Nanobody substitutions against an ACB domain-containing protein

Target, an ACB domain-containing protein: MSDLKKQFEKAAKDIMSLADRPDNDTMLRLYGLYKQGSEGDVKGPKPGFFDFVGTAKYEAWEKMAGTDSEQAMKKYVDLVKKLVG

Starting nanobody, numbered sequentially along the chain: QWQLVESGGGLVQAGGSLRLSCTASGHTIFIEEMGWYRQTAGNEREWVALIDDDGSTRYADSVKGRFTISRDNAKNTVYLQMNSLKPEDTAVYYCAADELFFDDGKHWGQGTPVTVSS

The two are predicted to dock like this:
């Protein structure tokens, strides 16, 4: 198991302990980076038109398409560190 | 970890009203969207009404003008006021909540049955 993957998994646990909610753009960036790092390029059907949250998440992941999974993991870890201090 | 607890379902005659409520408890700071879906036997769950943290609402065409969704963010509670009920509104109504943050998709309540008799 690479050190980066261990850091990625730790960051995903650490972010769940936040006391203050980040703004929506930051939360969506976290989501997109997490999905790209863990699952690669966007896949699956786009959510229904009424599902604003699902659509925003899908689009945040879609914006990451083509990004190397390890680079996405690194960006995720860096962003989480800034948020949790 | 959060849980959703619904209430307010029951039996009502056509033309009547019901008010459903659903409270989210636990680690709820990331919840962005709450709302209601409904399901009849043999069919997929269908959306009914959704409300975001900022109060923005949307309704399925079949319920517009009859149902009103509202939200008390301090209590993480969502309400569905159902007026002018019709027999075709008969279903199990599910509370749903979603967040911008994780991949787990929507969280669902256990469902509350609503029966509208003619």
């Amino acid at each position: 198991m690479s050190d980066l993957k261990k850091q990625f998994e730790k960051a995903a646990k650490d972010i769940m302990s936040l006391a203050d909610r980040p703004d929506n753009d930051t939360m969506l960036r976290l989501y997109g980076l997490y999905k790209q790092g863990s699952e690669g390029d966007v896949k699956g059907p786009k959510p229904g038109f009424f599902d604003f949250v699902g659509t925003a998440k899908y689009e945040a992941w879609e914006k990451m398409a083509g990004t190397d999974s390890e680079q996405a993991m690194k960006k995720y870890v860096d962003l989480v560190k800034k948020l949790v201090g | 970890q959060w849980q959703l607890v619904e209430s307010g379902g029951g039996l009502v005659q056509a033309g009547g009203s019901l008010r459903l409520s659903c409270t989210a408890s636990g680690h709820t700071i990331f919840i962005e969207e709450m709302g209601w879906y409904r399901q009849t036997a043999g069919n997929e769950r269908e959306w009914v009404a959704l409300i975001d943290d900022d109060g923005s609402t949307r309704y399925a065409d079949s319920v517009k003008g009859r149902f009103t969704i509202s939200r008390d963010n301090a209590k993480n509670t969502v309400y569905l006021q159902m007026n002018s009920l019709k027999p075709e509104d008969t279903a199990v109504y599910y509370c749903a909540a979603d967040e911008l943050f994780f991949d787990d998709g929507k969280h669902w309540g256990q469902g509350t049955p609503v029966t509208v008799s003619s």

All structures and outcomes here are computed predictions, plausible but unchecked by experiment.

1. The mutant carries Arg58Leu in CDR2 and Asp98Glu in CDR3. Binder Arg58 hydrogen-bonds to the backbone of target Phe50 and rests against Phe52. Binder Asp98 forms a salt bridge with target Lys57, touches Val53 and lies near the like-charged Asp51. Relative to the starting design, the pair is predicted to bind worse. No reliable pose emerges, so contacts cannot explain the loss, and the start remains the running best.

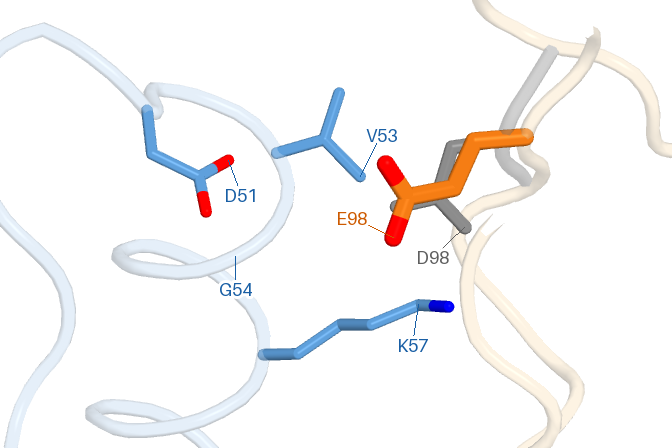
Binder Asp98Glu beside target Asp51, Val53 and Lys57, with the old side chain gray, the new one orange and target residues blue. Dashes in these pictures mark polar contacts in a single prediction; the text counts only contacts that most of the models share.

2. Asp98Glu now comes with Asp53His in CDR2. Binder Asp53 only grazes target Arg21, while binder Asp98 pairs with target Lys57. For binding to the target, the combination is predicted to be beneficial, and both substitutions carry forward. His53 hydrogen-bonds to target Arg21 and lies against it. Glu98 keeps the salt bridge and adds packing against target Lys57. CDR1 also shifts, with Phe30 leaving target Met27 for Leu18 and Asp20. A closer fit at either substituted site could account for the gain.

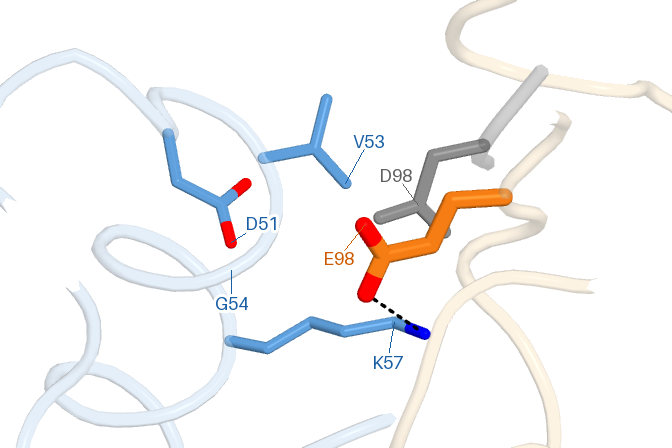
Binder Asp98Glu with target Asp51, Val53, Gly54 and Lys57.

3. Phe30Leu replaces a CDR1 ring that lies against target Leu18, Asp20 and Arg21. This substitution in the binder is expected to lower affinity for the target and is dropped. Leu30 touches target Met27 instead, neighbouring CDR1 contacts rearrange, and binder Glu98 and Leu100 lose their packing against target Lys57. Leucine may be too small to fill the ring's place along this target loop.

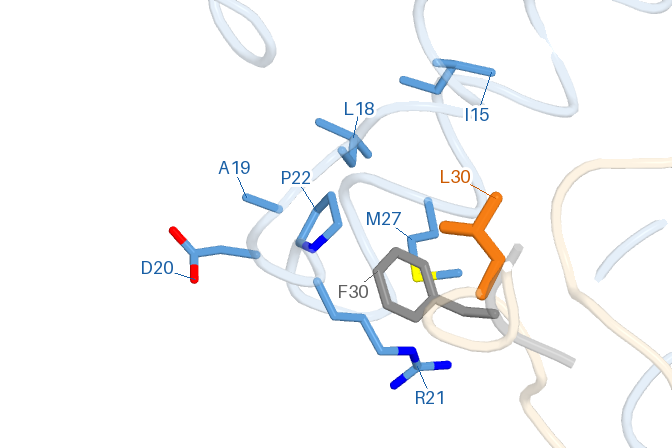
Binder Phe30Leu among target Leu18, Asp20, Arg21 and Met27.

4. This mutant combines Arg58Gln and Glu98His. Binder Arg58 holds target Phe50 and Phe52, and binder Glu98 meets target Val53 and pairs with Lys57. On a quick pass, the two seem to hurt predicted binding badly, and neither is kept. The binder cannot be placed with any certainty. Glutamine has less reach than arginine, and histidine lacks the negative charge that suits a lysine, so either or both may be responsible.

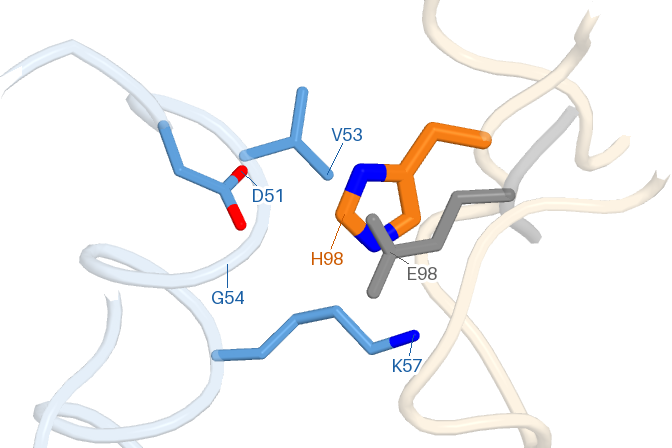
Binder Glu98His near target Asp51, Val53 and Lys57.

5. Phe30Arg is paired with Arg58Ile. Binder Phe30 lies along target Leu18, Asp20 and Arg21, while binder Arg58 engages target Phe50 and Phe52. Upon these substitutions, the complex is predicted to form far less readily, so the running best stands. There is no dependable structure to inspect. A positive charge near target Arg21 may be unwelcome, and the isoleucine side chain cannot hydrogen-bond, but their effects are not separated.

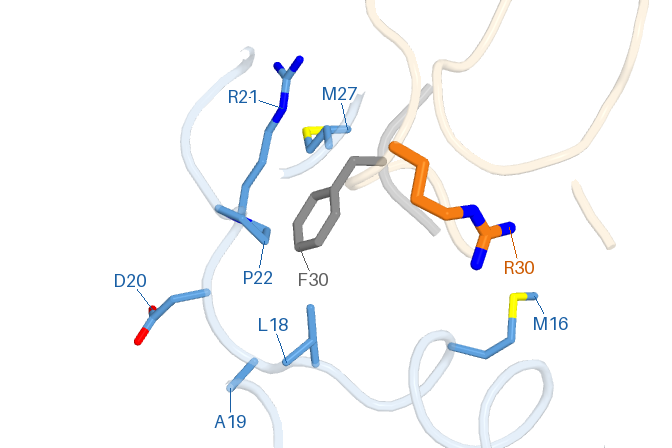
Binder Phe30Arg with target Leu18, Asp20, Arg21 and Pro22.

6. Arg58Tyr alone changes the binder residue that bonds to the backbone of target Phe50 and leans on Phe52. Relative to the running best, it is expected to bind worse and is set aside. The pose is again uncertain. Although the neighbouring target residues are aromatic, a rigid ring apparently cannot stand in for arginine's flexible stem and hydrogen-bonding tip.

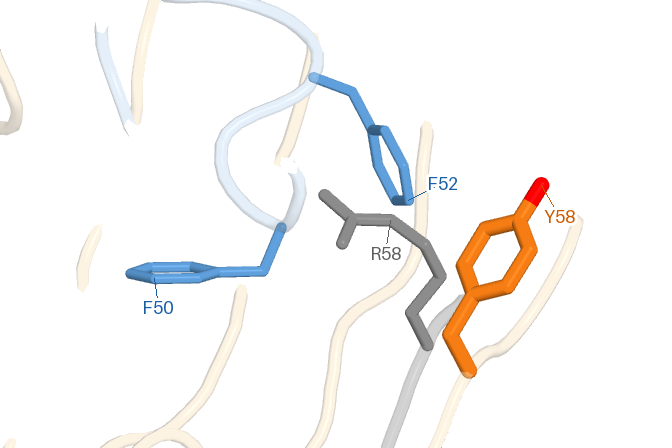
Binder Arg58Tyr beside target Phe50 and Phe52.

7. Ile29Lys changes a CDR1 residue that touches target Met16. For binding to the target, the substitution is computed to be beneficial, and it joins the running best. Lys29 hydrogen-bonds to the backbones of target Leu18 and Ala19, and its own backbone bonds to Arg21. Binder Ile31 regains a backbone bond to target Arg21, and binder Phe30 reaches target Pro22. The lysine amine probably suits the exposed carbonyls of this loop, to which a hydrocarbon side chain cannot bond.

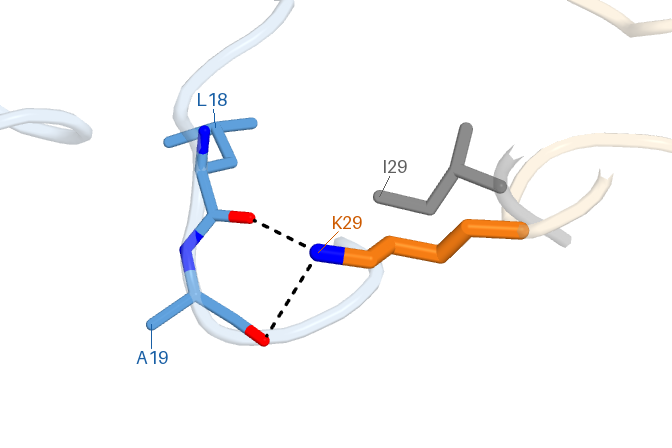
Binder Ile29Lys with target Leu18 and Ala19, the old binder laid onto the new pose.

8. Leu100Ile alters a CDR3 residue nestled against target Asn24, Met27, Leu28 and Val53. This change in the binder is expected to lower affinity, so leucine stays. Ile100 retains only target Met27 and Leu28, and binder Asp103 loses its salt bridge to target Lys35. Branching closer to the backbone likely keeps the side chain from spanning the whole patch.

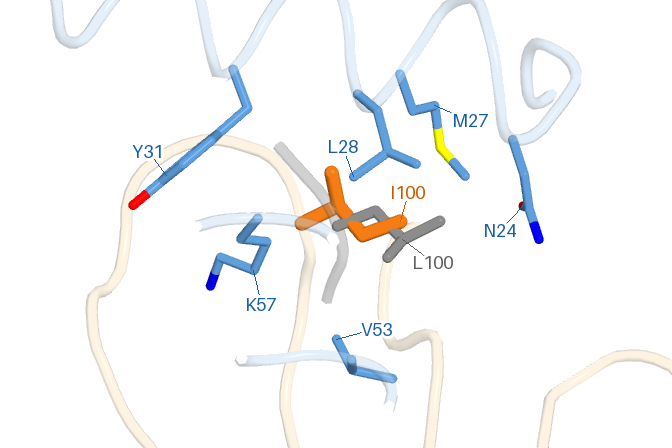
Binder Leu100Ile among target Asn24, Met27, Leu28 and Val53.

9. The mutant carries Lys29Leu and, in CDR3, Asp103Phe. Binder Lys29 bonds to target Leu18, Ala19 and Arg21. Binder Asp103 touches target Tyr34 and forms a salt bridge with Lys35, close to the like-charged Glu39. At a quick look, the pair seems neutral for predicted binding and is not carried forward. Leu29 lies against target Leu18, Asp20 and Arg21, keeping its backbone bond to the last. Phe103 lacks the salt bridge, and its backbone bonds to target Lys57. New contacts may offset lost ones, though neither substitution is shown to be neutral alone.

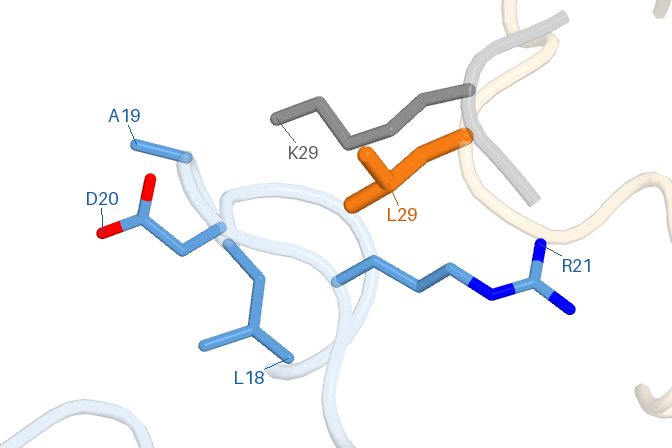
Binder Lys29Leu along target Leu18, Ala19, Asp20 and Arg21.

10. Asp103Gln removes the charge from the binder residue that meets target Tyr34 and Lys35. Upon this substitution, the modelled complex forms less readily, and aspartate is retained. Gln103 is left with a backbone hydrogen bond to target Lys57. Losing the attraction to target Lys35 and the nearby packing probably outweighs any relief of repulsion from Glu39.

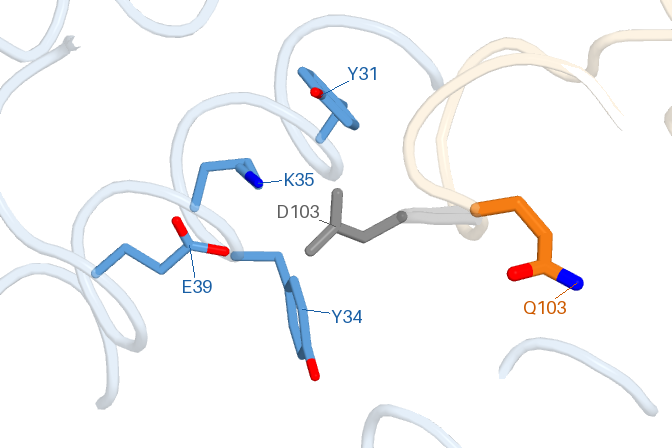
Binder Asp103Gln with target Tyr31, Tyr34, Lys35 and Glu39.

11. Arg58Lys swaps one positive residue for another where the binder contacts target Phe50 and Phe52. Compared with the running best, the mutant is predicted to bind worse and is dropped. Lys58 still rests on target Phe52 but makes no hydrogen bond to the Phe50 backbone. Charge alone seems insufficient, and a need for arginine's guanidinium group would fit all the replacements tried here.

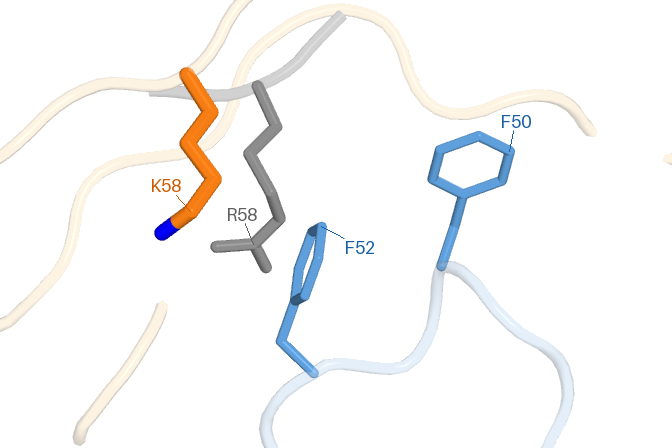
Binder Arg58Lys beside target Phe50 and Phe52.

12. Phe30Leu is tried with Lys29 now in the binder, where the ring touches target Leu18, Arg21 and Pro22. For binding to the target, it is predicted to be detrimental, and phenylalanine stays. Leu30 merely brushes target Arg21. Binder His27 loses target Met16, and binder Ile31 loses its backbone bond to target Arg21. The ring probably helps seat the surrounding stretch of CDR1.

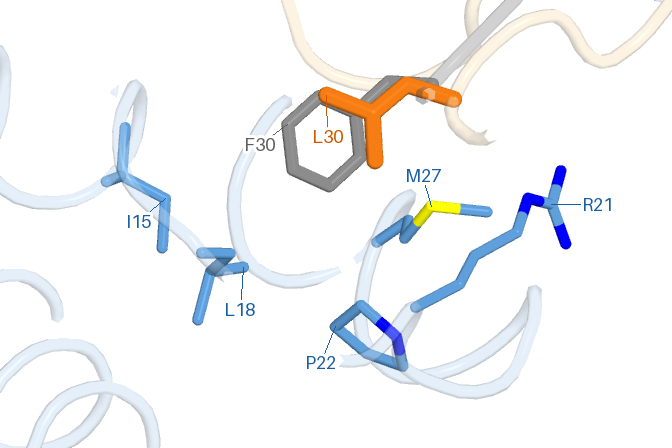
Binder Phe30Leu with target Leu18, Arg21 and Pro22.

13. Leu100Tyr puts a ring where the binder meets target Asn24, Met27, Leu28 and Val53. The substitution is expected to lower affinity for the target and is not kept. Tyr100 preserves those contacts and adds target Lys57, while binder Phe30 slips off target Pro22. The contacts do not clearly explain the loss. Taken with the isoleucine mutant, it suggests a site sensitive to side-chain shape.

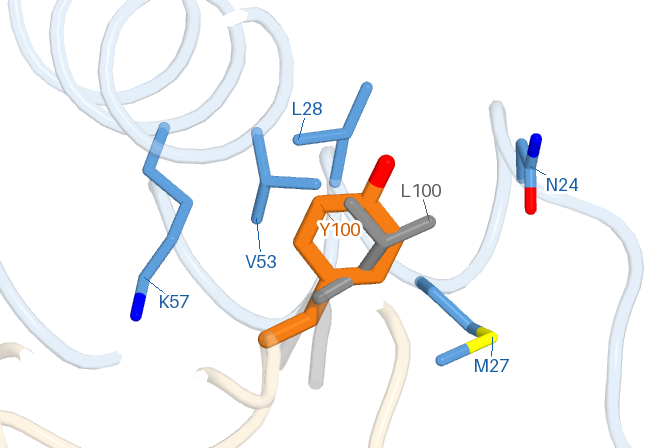
Binder Leu100Tyr among target Asn24, Met27, Leu28, Val53 and Lys57.

14. Ile31Asp in CDR1 comes with Phe101Arg in CDR3. Binder Ile31 bonds through its backbone to target Arg21, and binder Phe101 sits against target Ile15 and Met27. On a quick pass, the pair seems to hurt modelled binding severely, leaving the running best unchanged. No trustworthy pose results. Placing a charge against those hydrophobic helix residues is a plausible cost, but the aspartate may also contribute.

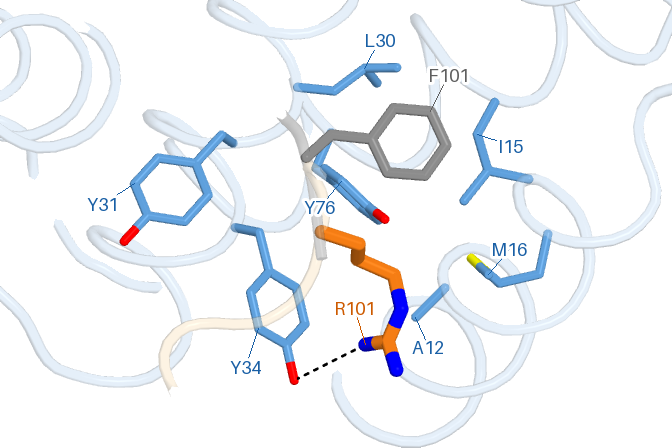
Binder Phe101Arg near target Ile15, Leu30, Tyr31 and Tyr34.

15. Asp103Glu lengthens the binder acid that touches target Tyr34 and pairs with Lys35. With this substitution, the complex is expected to form less readily, so aspartate remains. Glu103 makes only a backbone bond to target Lys57, while binder Phe102 loses its own. Binder Asp104 takes over the salt bridge to target Lys35. The extra length seems to rearrange CDR3, though these exchanges do not clearly account for the loss.

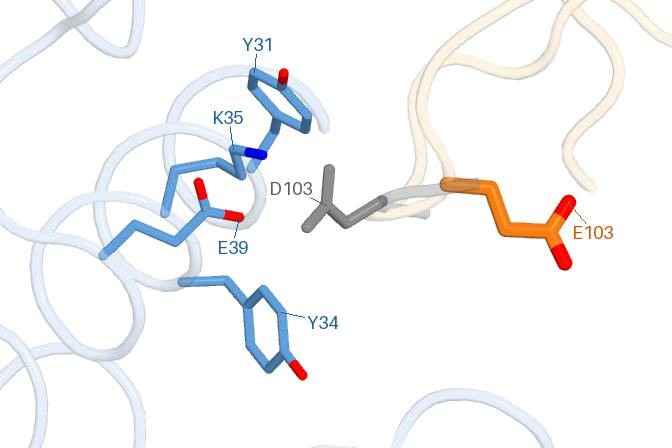
Binder Asp103Glu with target Tyr31, Tyr34, Lys35 and Glu39.

16. Phe101Val shrinks the binder side chain that lies against target Ile15 and Met27. Relative to the running best, the mutant is predicted to bind far better and takes its place. Val101 touches only target Met27, while binder Phe30 now reaches target Ile15 and binder Lys29 settles against target Leu18 and Arg21. A compact hydrophobic residue may relieve crowding and let CDR1 sit closer.

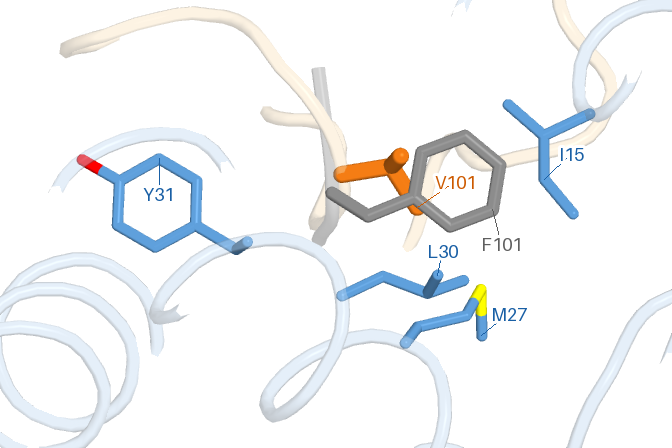
Binder Phe101Val among target Ile15, Met27, Leu30 and Tyr31.

17. Phe30Tyr adds a hydroxyl to the binder ring that now contacts target Ile15, Pro22 and Met27. For binding to the target, it is computed to be detrimental and is dropped. Tyr30 keeps target Pro22 and Met27 and hydrogen-bonds to the Ile15 backbone. In CDR3, Glu99 gains a salt bridge to target Lys57, but binder Asp104 loses its hydrogen bond to target Tyr31. The new bonds may not repay the cost of burying a polar group and shifting CDR3.

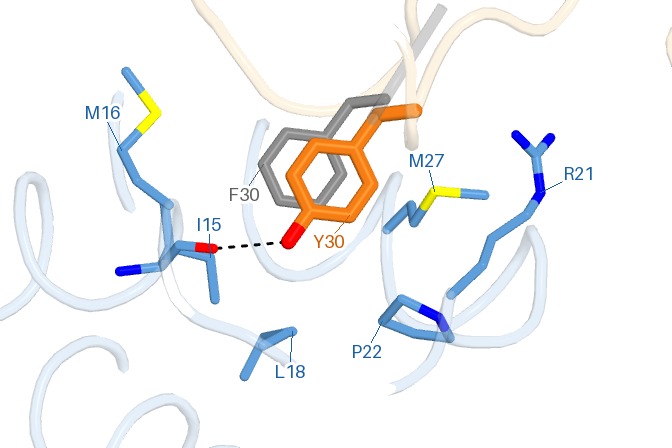
Binder Phe30Tyr with target Ile15, Pro22 and Met27.

The best design overall is mutant 16, which carries Ile29Lys, Asp53His, Asp98Glu and Phe101Val and is predicted to bind far better than the start.

Its sequence: QWQLVESGGGLVQAGGSLRLSCTASGHTKFIEEMGWYRQTAGNEREWVALIDHDGSTRYADSVKGRFTISRDNAKNTVYLQMNSLKPEDTAVYYCAAEELVFDDGKHWGQGTPVTVSS

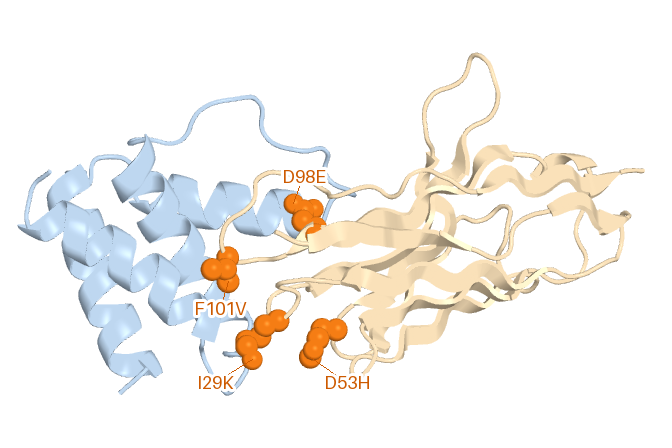
The whole final complex, with the target pale blue, the binder pale orange and side chains that differ from the start as orange spheres.

Around the target loop from Leu18 to Pro22, the predictions favor backbone hydrogen bonds alongside nonpolar packing. Binder Lys29 supplies such bonds, and binder Phe30, preferred over leucine and tyrosine, covers target Ile15, Pro22 and Met27. Target Arg21 is also held by binder Ile31, Glu32 and His53. At target Phe50 and Phe52, the predictions favor arginine at binder position 58. They also favor an acid at binder position 98 facing target Lys57, although the benefit of Glu98 appears only together with His53.

Against the target helices, the predictions favor hydrophobic CDR3 residues of matching shape: leucine at 100 and a small valine at 101, beside Phe102, which covers target Ala12, Ile15, Met16 and Tyr34. Aspartate is preferred to glutamine or glutamate at binder position 103, though the reason is uncertain, since binder Asp104 holds the salt bridge to target Lys35 in the final complex. The predictions argue against replacing binder Arg58, altering Phe30 or Leu100, and introducing Asp31 and Arg101 together. Keeping a charge or adding a contact does not by itself preserve predicted affinity, because the side chain also has to fit.